# Shaping a minibinder for inositol monophosphatase

The target is an inositol monophosphatase from Planctomycetota, possibly a single domain of it. Its site is a mostly helical surface where hydrophobic and charged side chains lie beside loops.

Target sequence: MQDELIRSLARKAPAVLRWAGSIARELRKHNVAIEGKSSGSVQTDALTLADLTVQDLVINALRDLDPLFLECRVEAEETTGDLDRFATSSEWVLSLDPIDGTRAFRDKTNNGYAVMLHLRNRETVVYSLIYLPEEGREGTWVEVRDGHVRCGADHWGMSATEAIKEITPVDPTMRPDSPNIYLIGFQKRDVQRAEEVTGLGLKGFAPDEMPGSIYPLLSTGEFGGSLIHSPNVYDYPVSLQIVRALGGESIWVHNQQPVNFSETWMDDRADMLRLPGIIATSTNRETLHRLAELAKDWNPNRYDGD

The starting binder, with 63 residues and two helices: MLEELVEFLSKLARAAWKKNGKEMDEKSEGLRERYEKKIEKIIEEAMKEAEEEEEEKKKKKKK

The two are predicted to dock like this:
């Protein structure tokens, strides 16, 4: 069952994400024109259009591409799409983040936004697919499949599936061991917490300091890890799969146990499903434990003491 | 207006995917340019249809 899900996703999802990413790219390109035609309305944000439309397209495409996908539960950041066609109970979850990197998308400070899809079970992530439509000339793929991380350029002269197959998997022995650590989820303290990581002799990056999407940066070794408070289930699990494929780990800082997906909570303030607690993630196991030791006494509750 | 835009854009994007999505699995010159043009046309059509829907609603309310 799981292996057939992975094979079918790997064959069929890339074309969907390439199409959905192209819609996001064109909406972003026309952002000012869309807002101008709907003047006086906060509802004309091209980002909001992209989130809702991309999710509707991807969910409905997955519903129709393979009846096997209907055996999964769906966790999606938005509410659009014919979600009622998917299983209400299953050990497999298809999780969708229609536009990850919303600040980059909106502010155009860099091109680090993506359409993100992953498959997981209660224990771990088993397939991840990310398309960054404006990273590089023709876009950039990140795929994690069967213990291999592929991170590289899209080529529209090929099918989406062939373009991914042409990417040489990351060689963990050749990948740099970077001290750069992404921090998010500490609210107004994100910069302070990043400075505490820098105080260890690493280099902490708050969200506004990031040069692009964490997923290709983590894959290529430009970043070594992350420290995230209560990560959401739509994007963070891809980082877990990347680092595990590269010989690292993702742990809860307070008990130092490997992350799994047995517990989530609904964050009603942000309208997101989240994992509990503070999570350290790194491809370097020494770095991982240094991050966990640093954060062990930090507040385990996301909103207490804000 | 946003609700109408999402509705029309989603409808047109799904229809275009159903008709043309297999082309993403084909090798052809100019594929990206053709798809960009199709998406631009879908966006323009959705915006036009959303504007027409708003004008019809305003006419009904003035009556």
């Amino acid at each position: 069952m799981q292996d057939e899900l992975i094979r079918s996703l790997a064959r069929k999802a890339p074309a969907v994400l390439r199409w959905a990413g192209s819609i996001a790219r064109e909406l972003r390109k026309h952002n000012v024109a869309i807002e101008g035609k709907s003047s006086g309305s906060v509802q004309t944000d091209a980002l909001t259009l992209a989130d809702l439309t991309v999710q509707d397209l991807v969910i409905n495409a997955l519903r129709d591409l393979d009846p096997l996908f209907l055996e999964c539960r769906v966790e999606a950041e938005e509410t659009t799409g014919d979600l009622d066609r998917f299983a209400t109970s299953s050990e497999w979850v298809l999780s969708l983040d229609p536009i990850d990197g919303t600040r980059a998308f909106r502010d155009k400070t860099n091109n680090g936004y993506a359409v993100m899809l992953h498959l997981r079970n209660r224990e771990t992530v088993v397939y991840s697919l990310i398309y960054l439509p404006e990273e590089g000339r023709e876009g950039t793929w990140v795929e994690v499949r069967d213990g291999h991380v592929r991170c590289g350029a899209d080529h529209w002269g090929m099918s989406a599936t062939e373009a991914i197959k042409e990417i040489t998997p990351v060689d963990p022995t050749m990948r740099p061991d970077s001290p750069n650590i992404y921090l998010i989820g500490f609210q107004k303290r994100d910069v302070q917490r990043a400075e505490e990581v820098t105080g260890l002799g690493l280099k902490g990056f708050a969200p506004d300091e990031m040069p692009g999407s964490i997923y290709p940066l983590l894959s290529t070794g430009e970043f070594g890890g992350s420290l995230i408070h209560s990560p959401n289930v739509y994007d963070y699990p891809v980082s877990l799969q990347i680092v595990r494929a590269l010989g690292g780990e993702s742990i809860w800082v307070h008990n130092q146990q490997p992350v799994n997906f047995s517990e989530t909570w609904m964050d009603d303030r942000a309208d997101m499903l989240r994992l509990p607690g503070i999570i350290a993630t790194s491809t370097n196991r020494e770095t991982l434990h240094r991050l966990a030791e640093l954060a062990k006494d930090w507040n385990p509750n996301r909103y207490d003491g804000d | 207006m946003l609700e109408e835009l999402v509705e029309f854009l989603s409808k047109l994007a799904r229809a275009a995917w159903k008709k043309n999505g297999k082309e993403m699995d084909e090798k052809s010159e100019g594929l990206r340019e053709r798809y960009e043009k199709k998406i631009e046309k879908i966006i323009e059509e959705a915006m036009k249809e959303a504007e027409e829907e708003e004008e019809e609603k305003k006419k009904k309310k003035k009556k």

All structures and changes in binding here are computed, not measured. Each variant is built from the baseline, the best design so far, and compared with it. Edited positions always belong to the binder.

## Contacts along both helices

Is S to W at position 10 a gain, a loss or a wash? A large predicted loss. The serine in helix 1 rests against target D56, and with tryptophan the binder cannot be placed reliably. The bulky ring probably lacks room.

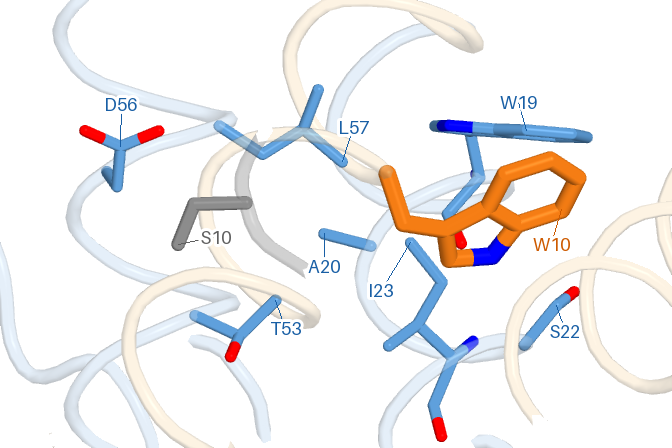
S to W at position 10, overlaid on the baseline's pose, with the old side chain gray, the new one orange and target residues, including T53 and D56, blue. Dashes in these pictures mark polar contacts in a single prediction; some don't hold up in repeat predictions, and the text doesn't count them.

Could you say whether L to M at position 31 favors binding? It is predicted to be neutral, so leucine stays. Both hydrophobic side chains reach from helix 2 to target W156, suggesting that either serves.

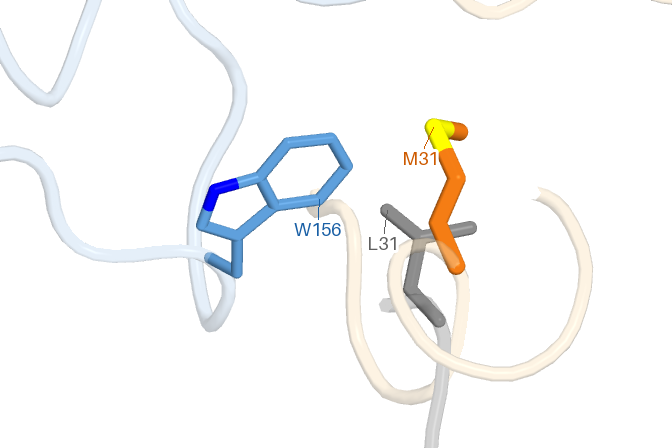
L to M at position 31, beside target W156.

Is V to F at position 6, with M to I at position 47, an upgrade or a downgrade? A predicted upgrade, and both edits enter the baseline. In helix 1, valine touches target L49 and L52, whereas phenylalanine spans L52, T53, D56 and T80. In helix 2, position 47 shifts from target I34 to V32. The ring's broader coverage may help, but neither edit is tested alone.

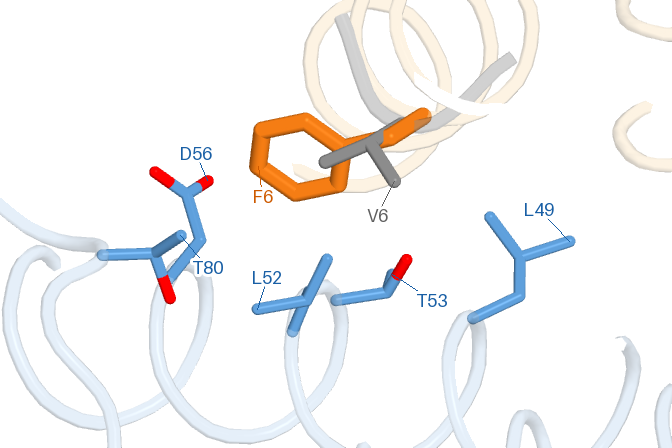
V to F at position 6, among target L49, L52, T53, D56 and T80.

Will M to E at position 24, K to M at 38 and A to G at 50 make binding worse? Yes, far worse in the prediction. At the end of helix 1, position 24 trades target W19 for contact with A15 and a salt bridge to R18. In helix 2, position 38 still has no lasting partner, and the glycine only grazes target K37. Lost hydrophobic packing or a helix loosened by glycine could be responsible.

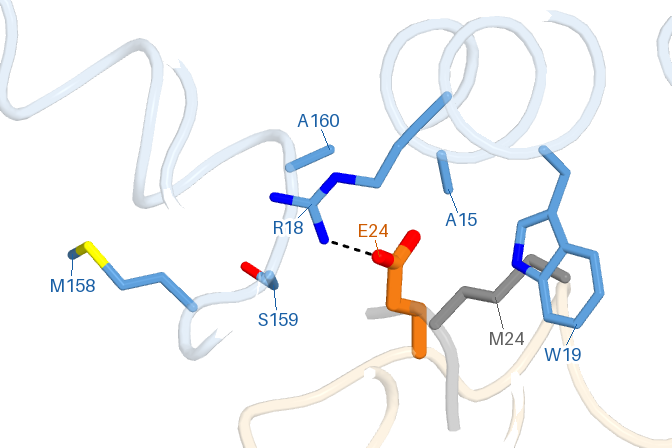
M to E at position 24, near target A15, R18 and W19.

What is expected of E to D at position 36? Binding is likely impaired relative to the baseline. Both acids, on helix 2, form a salt bridge with target R25 and sit near the like charge of target E26. These contacts do not explain the decline.

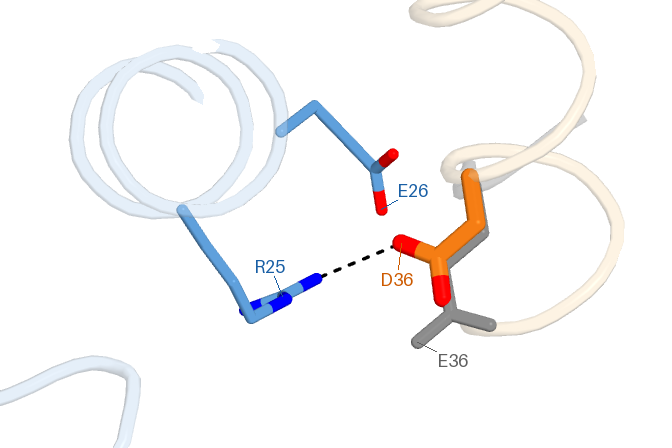
E to D at position 36, beside target R25 and E26.

## The binder's tip and the surface around target W19

A quick check on L to I at position 2, E to Y at 26 and E to D at 40: gain, loss or wash? A large predicted loss. In the baseline, the leucine at the tip of helix 1 lies on target T48 and L49, loop position 26 skims target S159, and position 40 in helix 2 skims target H30. The variant has no dependable pose, and no single edit can be blamed.

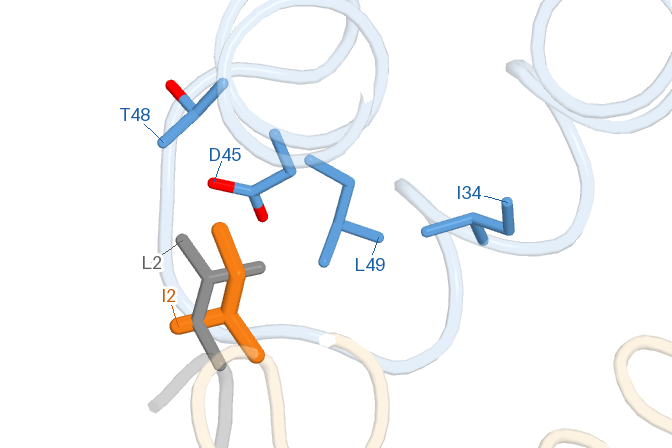
L to I at position 2, near target T48 and L49.

Would A to G at position 16 be favorable here? No, it is predicted to be unfavorable. Removing the methyl group from this helix 1 position nearly ends its contact with target W19. Binder A13 gains a backbone hydrogen bond to that tryptophan, which apparently does not compensate in this baseline.

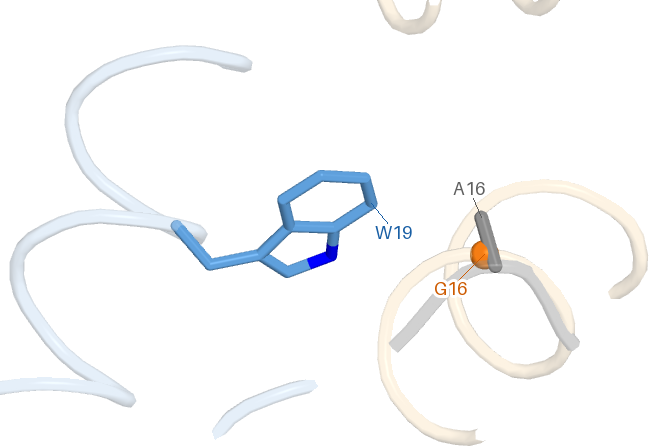
A to G at position 16, beside target W19.

Do R to K at position 32 and I to V at 39 make an upgrade or a downgrade? A modelled downgrade. Both lie in helix 2. Lysine still meets target W156 but loses arginine's contact with E138 and its hydrogen bond to the R137 backbone. Valine retains target W19, S22, I23 and E26. Arginine's lost reach is a plausible cause, though the smaller valine may contribute.

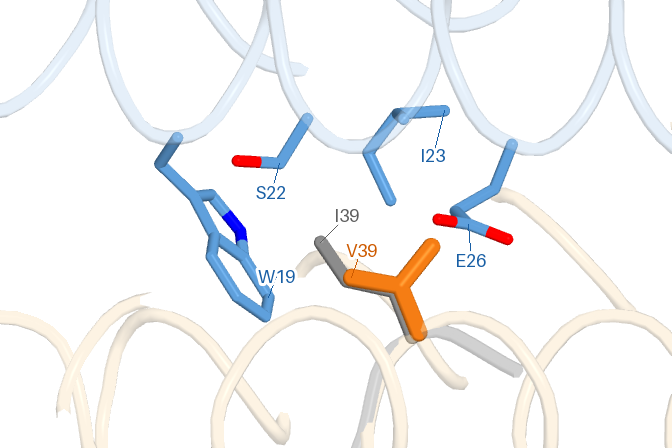
I to V at position 39, among target W19, S22, I23 and E26.

Is the variant with L to A at position 2 and Y to D at 35 going to bind worse? Yes, it is predicted to be far worse. Alanine leaves target T48 and only brushes L49. In helix 2, tyrosine rests on target W19, while aspartate finds no steady partner. Thinning two packing sites at once probably accounts for the drop.

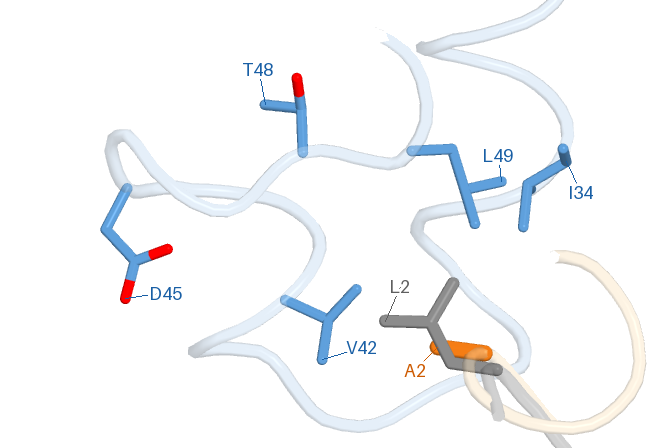
L to A at position 2, near target T48 and L49.

What should we expect from L to E at position 2 alone? Binding is likely weaker than the baseline's. Glutamate contacts target Q43 and T44 in place of T48 and L49, suggesting that a charged group is ill suited to the patch leucine covers.

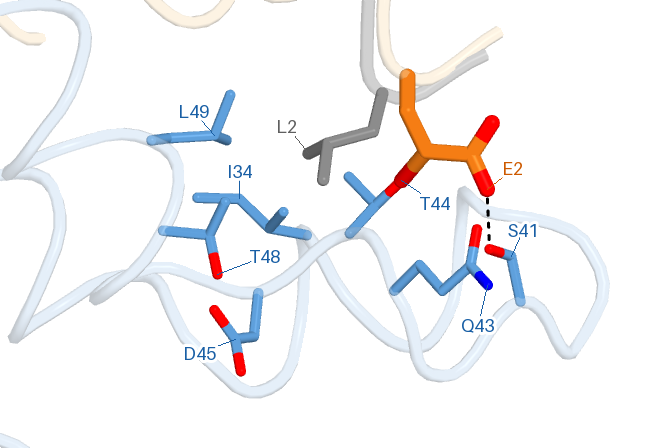
L to E at position 2, with target Q43, T44, T48 and L49.

## The helix faces and their edges

Does E to I at position 44 come out as a gain, a loss or a wash? A computed loss. This helix 2 position goes from grazing target H30 to packing against it. The added contact does not explain the result, and shows that more contact need not mean a better design.

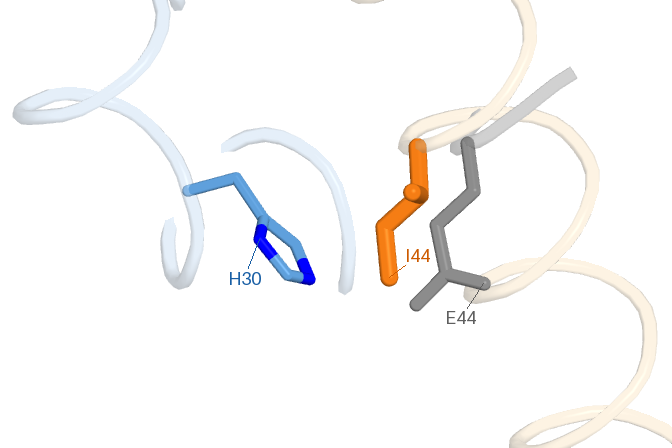
E to I at position 44, beside target H30.

May I ask whether M to F at position 24 helps binding? It is predicted to neither help nor harm, and methionine stays. Both side chains lie against target W19, so the ring seems to do the same hydrophobic job.

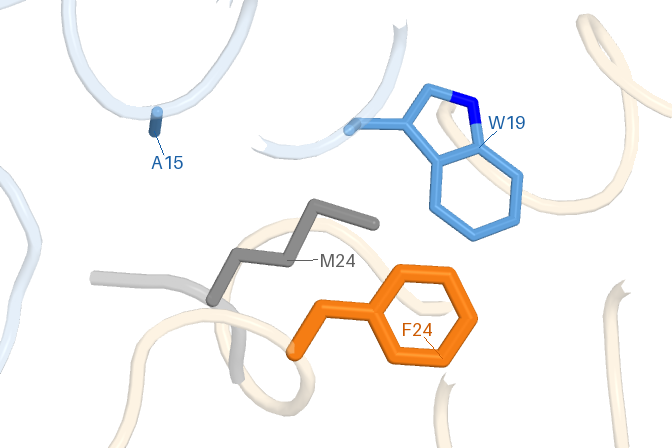
M to F at position 24, near target A15 and W19.

Are L to S at position 2, S to M at 10 and A to I at 16 an upgrade or a downgrade? A steep predicted downgrade. The original helix 1 residues meet target T48 and L49, D56, and W19 respectively, but the variant cannot be positioned with confidence. Losing leucine's packing or crowding two small positions could each contribute.

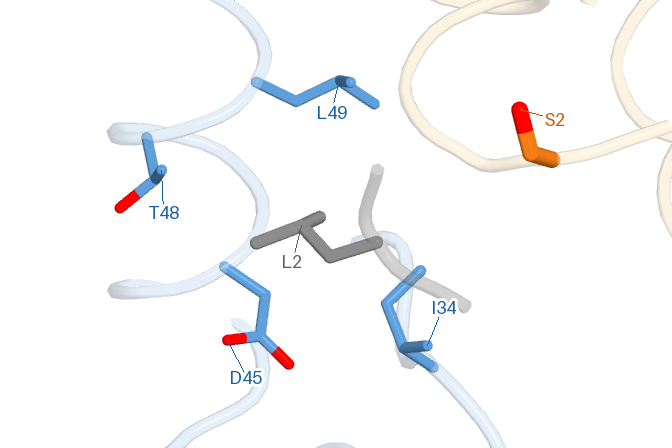
L to S at position 2, overlaid on the baseline's pose near target T48 and L49.

Will Y to T at position 35, E to D at 36 and E to K at 44 weaken binding? No, predicted binding improves, and all three join the baseline. Threonine keeps target W19 and adds W156. Aspartate keeps the salt bridge to target R25 and now packs against E26, despite their like charges. Lysine gives up a faint contact with target H30, while binder D25 gains hydrogen bonds to target T161. Since the position 36 edit hurts alone, the benefit probably comes from its companions or the combination.

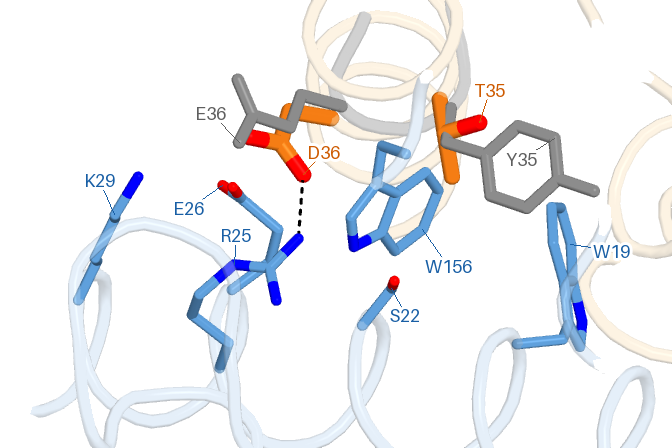
Y to T at position 35 and E to D at 36, with target W19, R25, E26 and W156.

## The binder's loop and the helix leading into it

What is the expected outcome of K to V at position 27? Binding is likely much impaired. This loop lysine only brushes target G157, M158 and S159, yet valine leaves the binder without a reliable pose. Such light contacts explain little, and perhaps branched valine disturbs the turn.

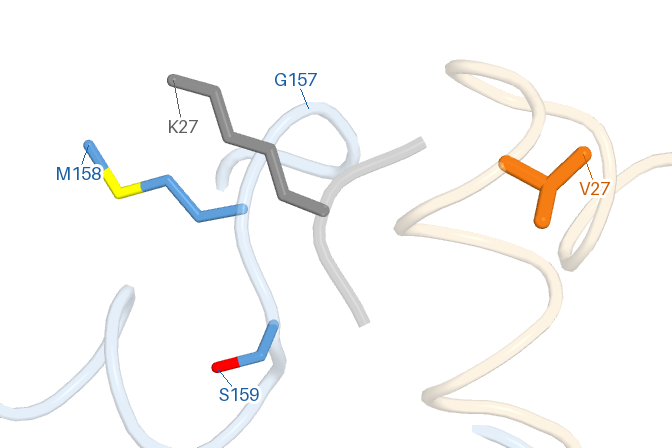
K to V at position 27, overlaid on the baseline's pose near target G157, M158 and S159.

And D to L at position 25: gain, loss or wash? A large computed loss. At the end of helix 1, aspartate hydrogen-bonds to target S159 and T161. Leucine's side chain cannot, and rests on target A15 instead. Binder M24 also loses its backbone hydrogen bond to target R18, suggesting that a polar network secures this corner.

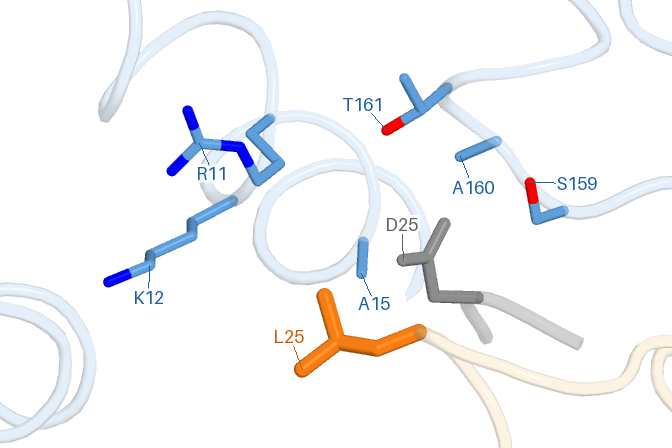
D to L at position 25, near target A15, S159 and T161.

Could you say whether A to G at position 16 is favorable on the current baseline? Yes, it is predicted to be favorable, and it is kept. As before, glycine hardly reaches target W19, and binder A13 gains a backbone hydrogen bond to it. This time binder I42 also gains contact with that ring, and binder D25 with target T161. The reversal suggests that the edits at 35, 36 and 44 alter what suits position 16.

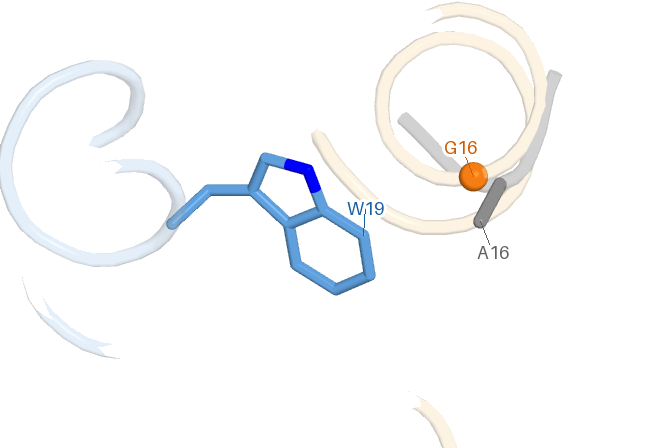
A to G at position 16, beside target W19.

## The whole interface

The best design overall: MLEELFEFLSKLARAGWKKNGKEMDEKSEGLRERTDKKIEKIIKEAIKEAEEEEEEKKKKKKK

It carries the new residues F6, G16, T35, D36, K44 and I47. Its interface is modelled with confidence, and its predicted binding is far better than the starting design's.

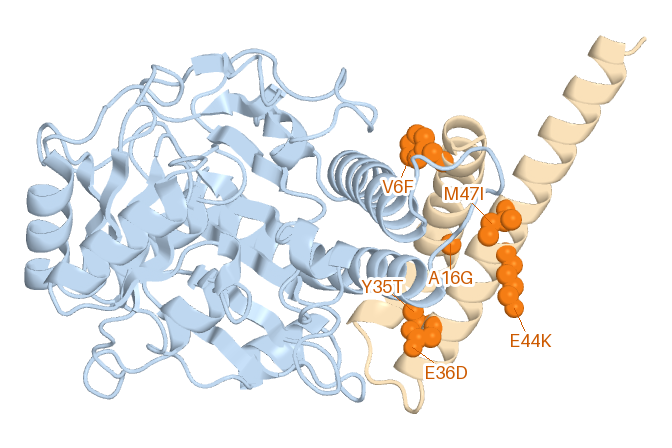
The final complex, with the target pale blue, the binder pale orange and side chains that differ from the start as orange spheres.

The predictions favor hydrophobic cover over two regions. Binder L2, L5, F6 and L9 cover the target helix around L49 and T53, with leucine preferred to glutamate at position 2. Binder W17, M24, T35, I39 and I42 surround target W19, while binder L31 meets target W156. Phenylalanine at 24 or methionine at 31 does about as well.

Around that core, the favored design has polar partners: binder R14 for target D56 and D82, binder D25 for target T161, binder R32 for the target R137 backbone, and an acid at 36 for target R25. Some residues, including binder R14 and W17, are never edited, so their importance is inferred from contacts alone.

The predictions also favor small residues at 10 and 16, where the choice of alanine or glycine at 16 depends on the rest of the binder. They argue against tryptophan at 10, leucine at 25, valine at 27 and isoleucine at 44, and, from combined edits only, against acids at 24 and 35 beside target W19.